Editing a minibinder against a bacterial MIP18 family-like domain-containing protein

Target: MSEAAGMPTEDQLRAAIRPIQDPEIHLGILDLGLIYGVQSEPNGTVRVRMTLTSPACPVGPLLQAQVHSALLKLPGVKEAKVELVWDPPWDPRTMATDDIKMELGLL

Starting binder: SRDSAYRQFRDIMRDQVDIARRFRSSDELRAWASRARESFYQYLQILRELGVDEDDLERMFDLVERAFDAMLNSDDLDELFDYLDRRFDN

Backbone model:
């Protein structure tokens, strides 16, 4: 269905997001574990659930915009929904890659 | 695709109102709001580069201006959030 219409795979959605960095710590949001889920829907909609390193992060709108923009550039995408979620709370010890944990001093 | 940009923008604004509600003082809110407003101006620039219609950008800009002006100038948090809830509770 979305496959025949050229909807992005989950790998393609994540590849579009991979260059995006948190502007305060300059680490990739994907490697930080800020992306909780990605999916393509048959109707031309892609959906991303993401969080922020802190609820009080003032750059949240910029990060959501960068994700939104990256998804809209993908072939077959008619609508992108970037949902901000807080549950579970972000925990870099379980959600970030080992390289990121080293950068954050958690290993 | 880009026709949904206004809906996503309003959802993100609603998220920010929810965040703003968590501050315990007007001083903390104003410090945060000043930086969050800059993030929204950058967001609007991204949307313009994506080709979002100028009339929609003007409506978005007006929403940003009115919401953050209210946050930056309000001394009464209850009145502030009553106002903001009405604008984004749709």
């Amino acid at each position: 269905m979305s496959e025949a219409a050229g909807m992005p795979t989950e790998d393609q959605l994540r590849a579009a997001i991979r260059p995006i960095q948190d502007p305060e710590i300059h680490l990739g949001i994907l490697d930080l574990g800020l992306i909780y889920g990605v999916q393509s829907e048959p109707n031309g909609t892609v959906r991303v659930r993401m969080t922020l390193t802190s609820p009080a992060c003032p750059v949240g709108p910029l990060l959501q915009a960068q994700v939104h923009s990256a998804l809209l550039k993908l072939p077959g995408v008619k609508e992108a929904k970037v949902e901000l979620v807080w549950d579970p709370p972000w925990d870099p010890r379980t959600m970030a890659t080992d390289d990121i944990k080293m950068e954050l001093g958690l290993l | 695709s880009r026709d949904s940009a206004y809906r996503q923008f309003r959802d993100i604004m609603r998220d920010q109102v929810d965040i703003a509600r968590r501050f315990r003082s007007s001083d903390e809110l104003r410090a945060w709001a000043s930086r969050a407003r800059e993030s929204f101006y950058q967001y609007l620039q991204i949307l313009r580069e994506l080709g979002v219609d100028e009339d929609d950008l003007e409506r978005m800009f007006d929403l940003v201006e009115r919401a953050f002006d209210a946050m930056l100038n309000s001394d009464d948090l209850d009145e502030l959030f009553d106002y903001l809830d009405r604008r984004f509770d749709n």

All structures and outcomes here are computed predictions, and none has been confirmed by experiment.

Is the binder edit S1->H favourable for predicted binding? Prediction: neutral, so the starting design stays. This terminal loop residue trades a backbone hydrogen bond with target K78 for a glancing contact, suggesting that bond matters little.

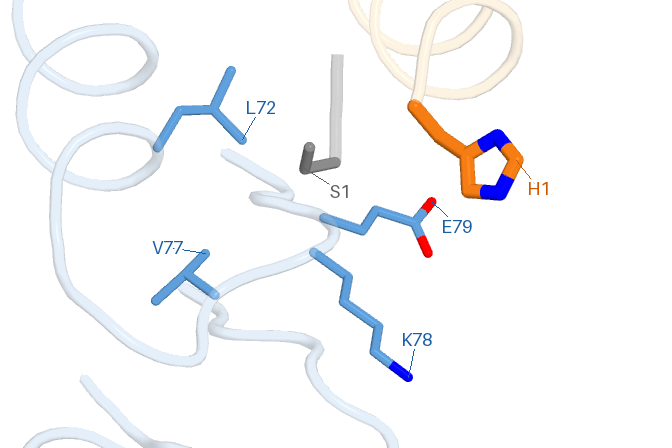
S1->H near target K78 and E79, with the old side chain gray, the new one orange and target residues blue. Throughout, dashed lines are the polar contacts of just the one model drawn; the text goes by what most predictions agree on, which may be fewer bonds.

If we introduce I19->Q, does modelled binding go down? Prediction: no, it holds steady, and the edit is not kept. In the binder's first helix, isoleucine rests against target W86. Glutamine preserves that contact and reaches target P55, so this spot seems to tolerate a polar side chain.

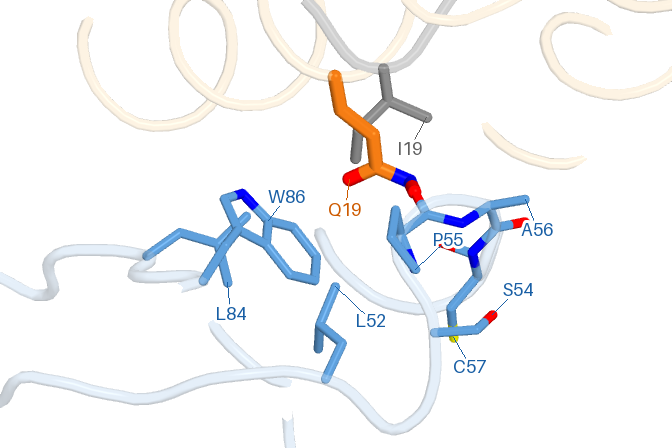
I19->Q near target P55 and W86.

Does predicted binding survive A36->I intact? Prediction: yes, and it improves, making this the best design so far. Alanine, in the second helix, touches only target P58, while isoleucine also reaches P61. Covering both nonpolar proline rings plausibly outweighs the loss of binder F23's contact with target A56 and binder W32's with P58.

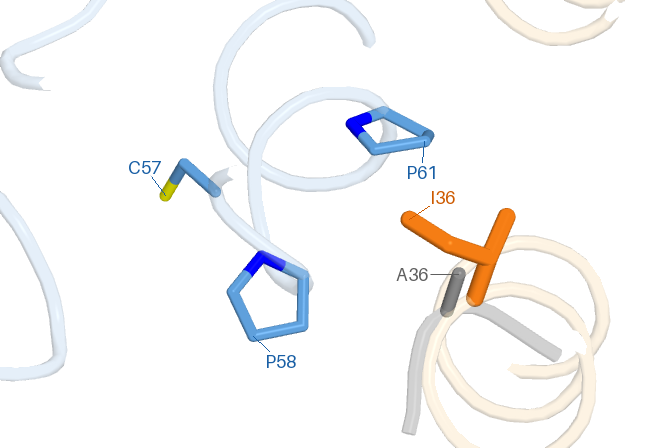
A36->I near target P58 and P61.

Would S4->A impair modelled recognition of the target? Prediction: no, recognition stays steady, and serine remains. Both side chains, early in the first helix, lie against target E79, so the hydroxyl appears dispensable.

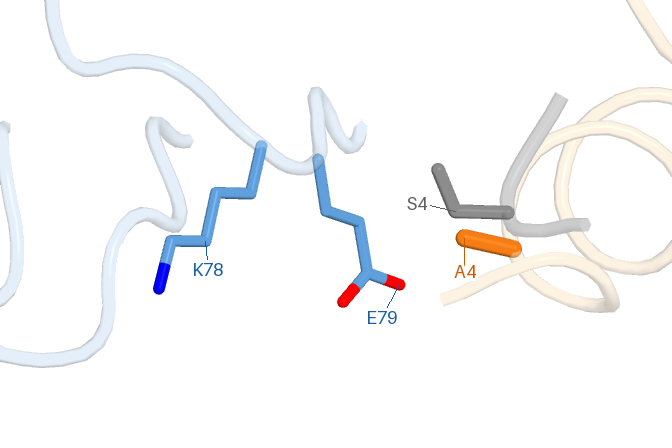
S4->A near target K78 and E79.

Is I19->Q + Y43->M a favourable change in the model? Prediction: no, strongly unfavourable, with no reliable placement of the binder. Previously, binder I19 touched target P55, while Y43, in the second helix, lay against target A65 and hydrogen-bonded to H68. Methionine lacks tyrosine's ring and hydroxyl. Since I19->Q was tolerated in the starting design, suspicion falls on Y43->M, though it is never tested alone.

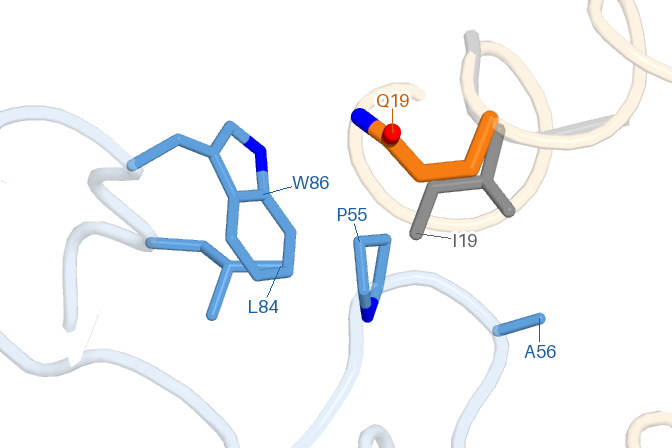
I19->Q near target P55 and W86, with the variant laid onto the earlier design's pose.

With D15->L + I36->W, does predicted binding drop? Prediction: yes, sharply, and the model cannot settle on a complex. Binder D15, in the first helix, had touched target L84, and I36 had covered target P58 and P61. Tryptophan may be too bulky there, but losing the aspartate could also matter.

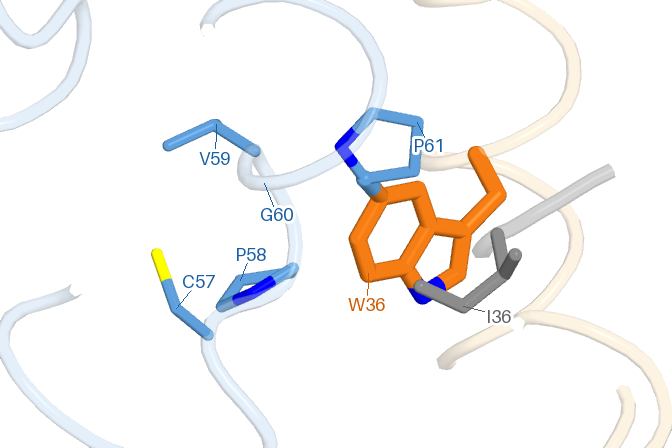
I36->W near target P58 and P61.

Does modelled binding come through I12->L + L50->R intact? Prediction: no, it weakens greatly, leaving no trustworthy arrangement. Binder I12 had met target P61 and Q64 from the first helix, and L50 had met target S69 and K73 from the second. Arginine might be repelled by that lysine, or leucine's different branching might fit poorly.

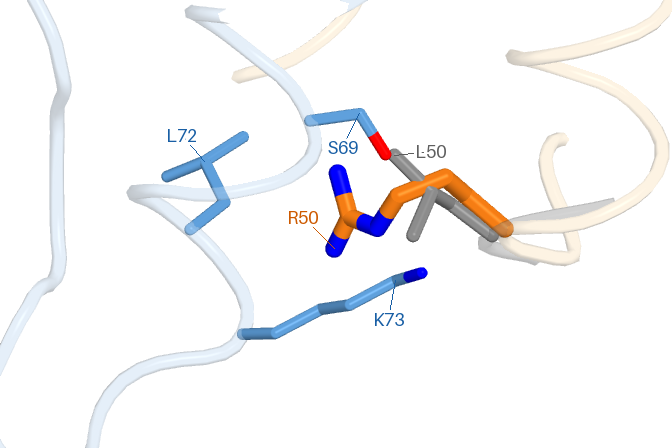
L50->R near target S69, L72 and K73.

Q16->S would impair predicted recognition: true? Prediction: not true, it stays level, and the edit is set aside. Either residue touches target P61 from the first helix. The binder shifts, with its D15 leaving target L84 and hydrogen-bonding to target Q64. Glutamine's extra length apparently contributes little.

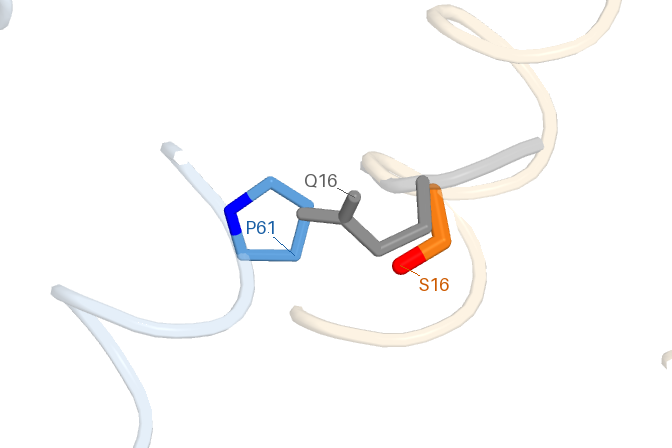
Q16->S near target P61, with the old binder laid onto the new pose.

Does the model favour S4->G + Q8->F? Prediction: no, the pair is very unfavourable. Glycine loses steady contact with target E79 and may loosen the first helix. Phenylalanine still meets target H68 and V82, but loses K81 and cannot make glutamine's hydrogen bond to the V82 backbone. Either edit could be responsible.

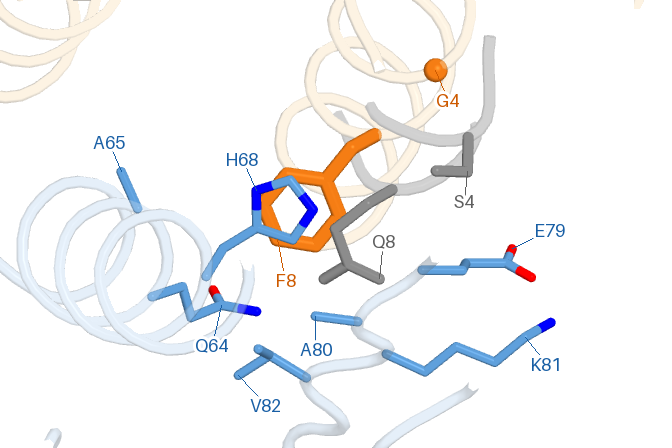
S4->G + Q8->F near target H68, E79, K81 and V82.

If we make I46->L, does predicted binding fall? Prediction: no, it holds, and isoleucine stays. From the second helix, isoleucine only grazes target L62, A65, Q66 and S69. Leucine sits more firmly against A65 and Q66, but seems an equivalent nonpolar filler.

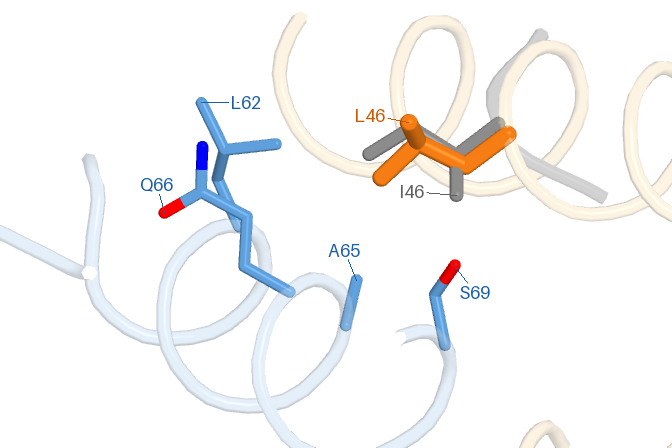
I46->L near target L62, A65, Q66 and S69.

Does modelled binding withstand W32->R + L47->R? Prediction: no, it weakens severely. Both positions lie in the second helix. Binder W32 rests on target A56 and hydrogen-bonds to its backbone, whereas arginine merely brushes P55 and A56. Binder R47 meets target H68 more closely than leucine did, but contacts with target P55, V82 and L84 disappear elsewhere. Losing the tryptophan's flat ring is a plausible, unproven cause.

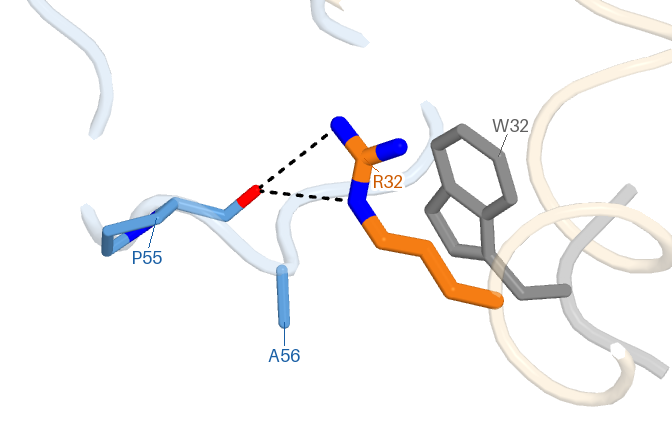
W32->R near target P55 and A56.

Would I46->V harm predicted recognition? Prediction: yes, recognition is impaired. Valine settles against target A65 where isoleucine only skimmed the surface, so the contacts do not readily explain the decline. Its smaller nonpolar bulk may matter.

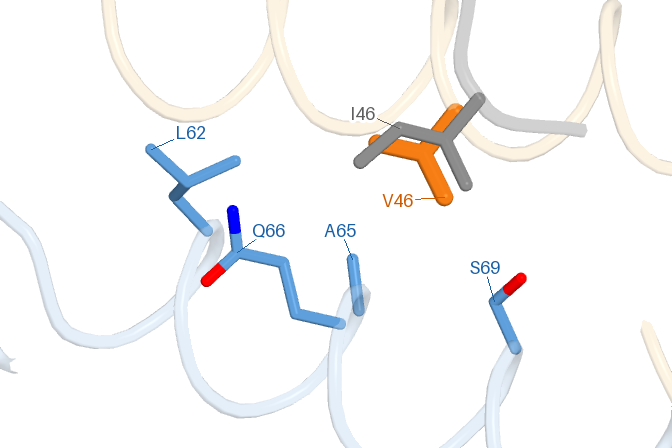
I46->V near target L62, A65, Q66 and S69.

Is I46->S a helpful change for modelled binding? Prediction: no, it is heavily unfavourable. Serine only grazes target S69. Farther away, binder W32 trades target A56 for P58, and binder I36 loses target P61. Taken with leucine and valine, this suggests that position 46 needs a sizeable nonpolar side chain, perhaps to keep the second helix seated.

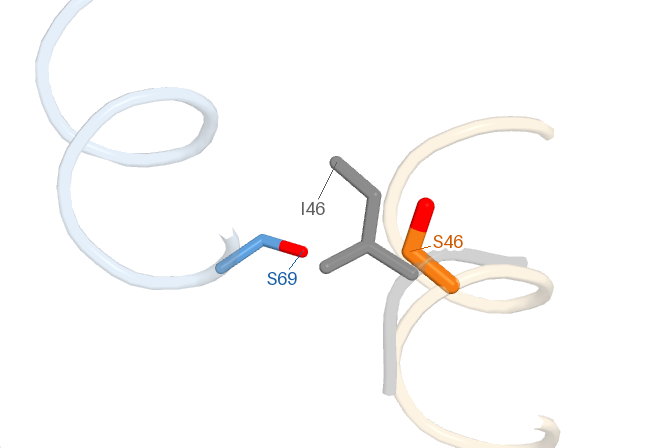
I46->S near target S69, with the old binder laid onto the new pose.

Does S39->K + L47->R lower predicted binding? Prediction: yes, steeply, with no dependable bound position. Binder S39, in the second helix, had hydrogen-bonded to the backbone of target P58 and touched P61, a niche that may be too tight for lysine. Binder L47 had only skimmed target H68, but L47->R now features in another poorly rated pair, so it too is suspect.

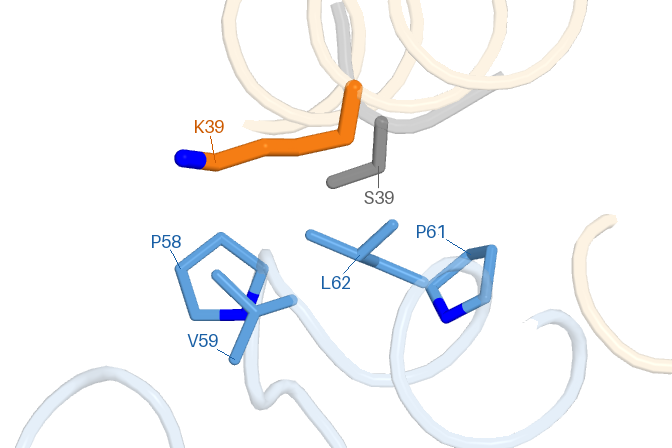
S39->K near target P58 and P61, with the variant laid onto the earlier design's pose.

Is modelled binding preserved with Q16->W? Prediction: yes, and it improves, so tryptophan joins I36 in the best design so far. Glutamine touched only target P61. Tryptophan spreads across L52, G60, P61 and L84 and hydrogen-bonds to target Q64. Its broad ring probably covers a nonpolar patch that glutamine and serine leave open, outweighing losses such as binder W32's hydrogen bond to target A56.

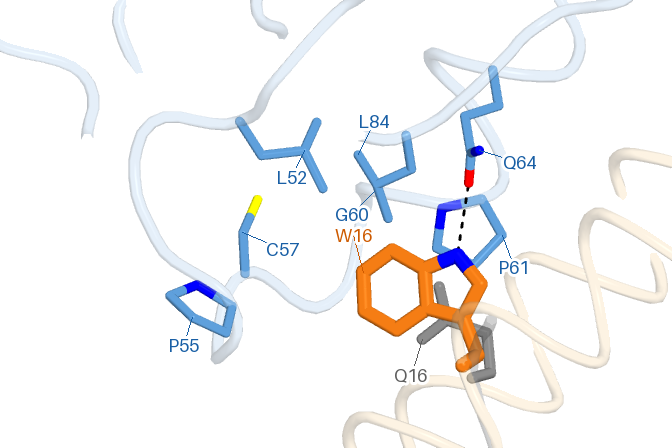
Q16->W near target L52, G60, P61, Q64 and L84.

I12->V + F40->L would impair predicted recognition: true? Prediction: not true, recognition improves, and both edits are carried forward. The smaller side chains keep their partners: binder V12 meets target Q64, and L40, in the second helix, meets target P61. Elsewhere, binder Q8 regains its packing against target V82, binder W32 recovers its hydrogen bond to target A56, and binder Y43 reaches target Q64. The trimming may let the helices settle around W16, though neither edit can be credited alone.

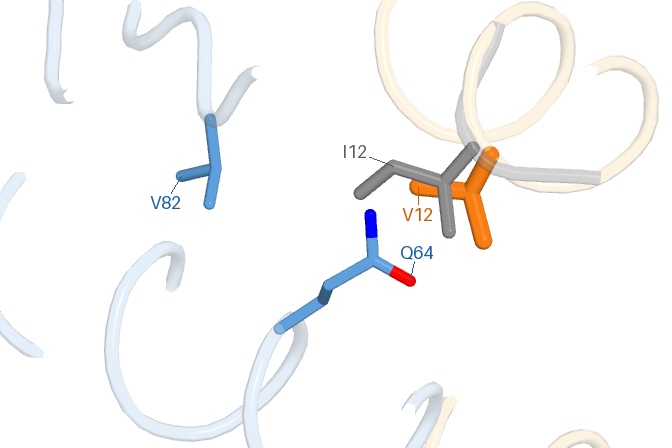
I12->V near target Q64 and V82.

Is Q8->F + I36->A favourable for predicted binding? Prediction: no, markedly unfavourable, and the pair is dropped. Phenylalanine keeps target H68 and K81 but loses V82 and its backbone hydrogen bond. Alanine gives up target P61, reversing an earlier gain, and binder R7 loses its salt bridge to target E79. Both edits may contribute.

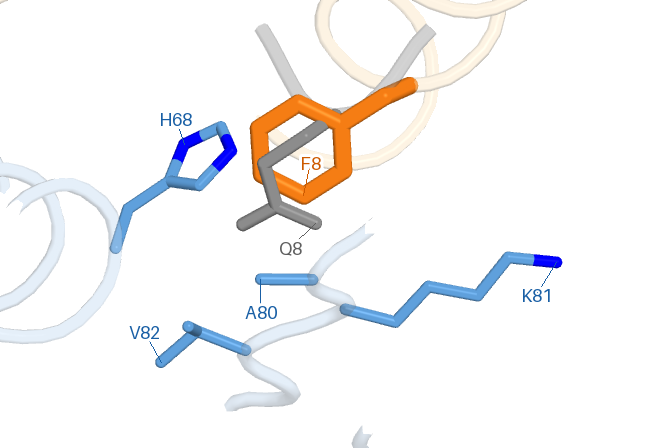
Q8->F near target H68, K81 and V82.

The best design overall carries I12->V + Q16->W + A36->I + F40->L. It has a confidently modelled interface and is predicted to bind far better than the start.

Final binder: SRDSAYRQFRDVMRDWVDIARRFRSSDELRAWASRIRESLYQYLQILRELGVDEDDLERMFDLVERAFDAMLNSDDLDELFDYLDRRFDN

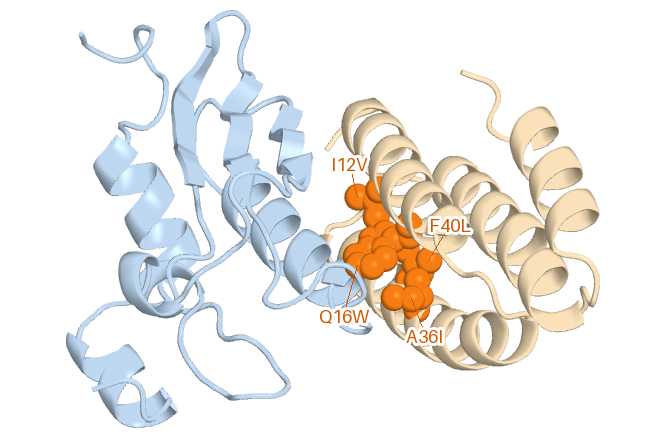
The final complex, with the target pale blue, the binder pale orange and side chains that differ from the start as orange spheres.

The predictions favor nonpolar cover around target P61. The clearest evidence supports tryptophan at binder position 16, reaching target L52 and L84, and isoleucine at 36, spanning target P58 and P61. Valine at 12 and leucine at 40 help as a pair, and position 46 prefers isoleucine or leucine.

Around this core, the favored design keeps hydrogen bonds from binder Q8, W32 and S39 to the target backbone at V82, A56 and P58, respectively. Binder D15 and Y43 hydrogen-bond to target Q64 and H68, while binder R7 and R35 form salt bridges with target E79 and E24. None of these binder residues is edited alone, so their individual worth is uncertain. Binder positions 1, 4 and 19 tolerate the single edits tried.

The predictions argue against shrinking binder position 46. On the weaker evidence of paired edits, they also discourage phenylalanine at 8, leucine at 15, tryptophan at 36, methionine at 43, and long, positively charged side chains at 32, 39, 47 or 50.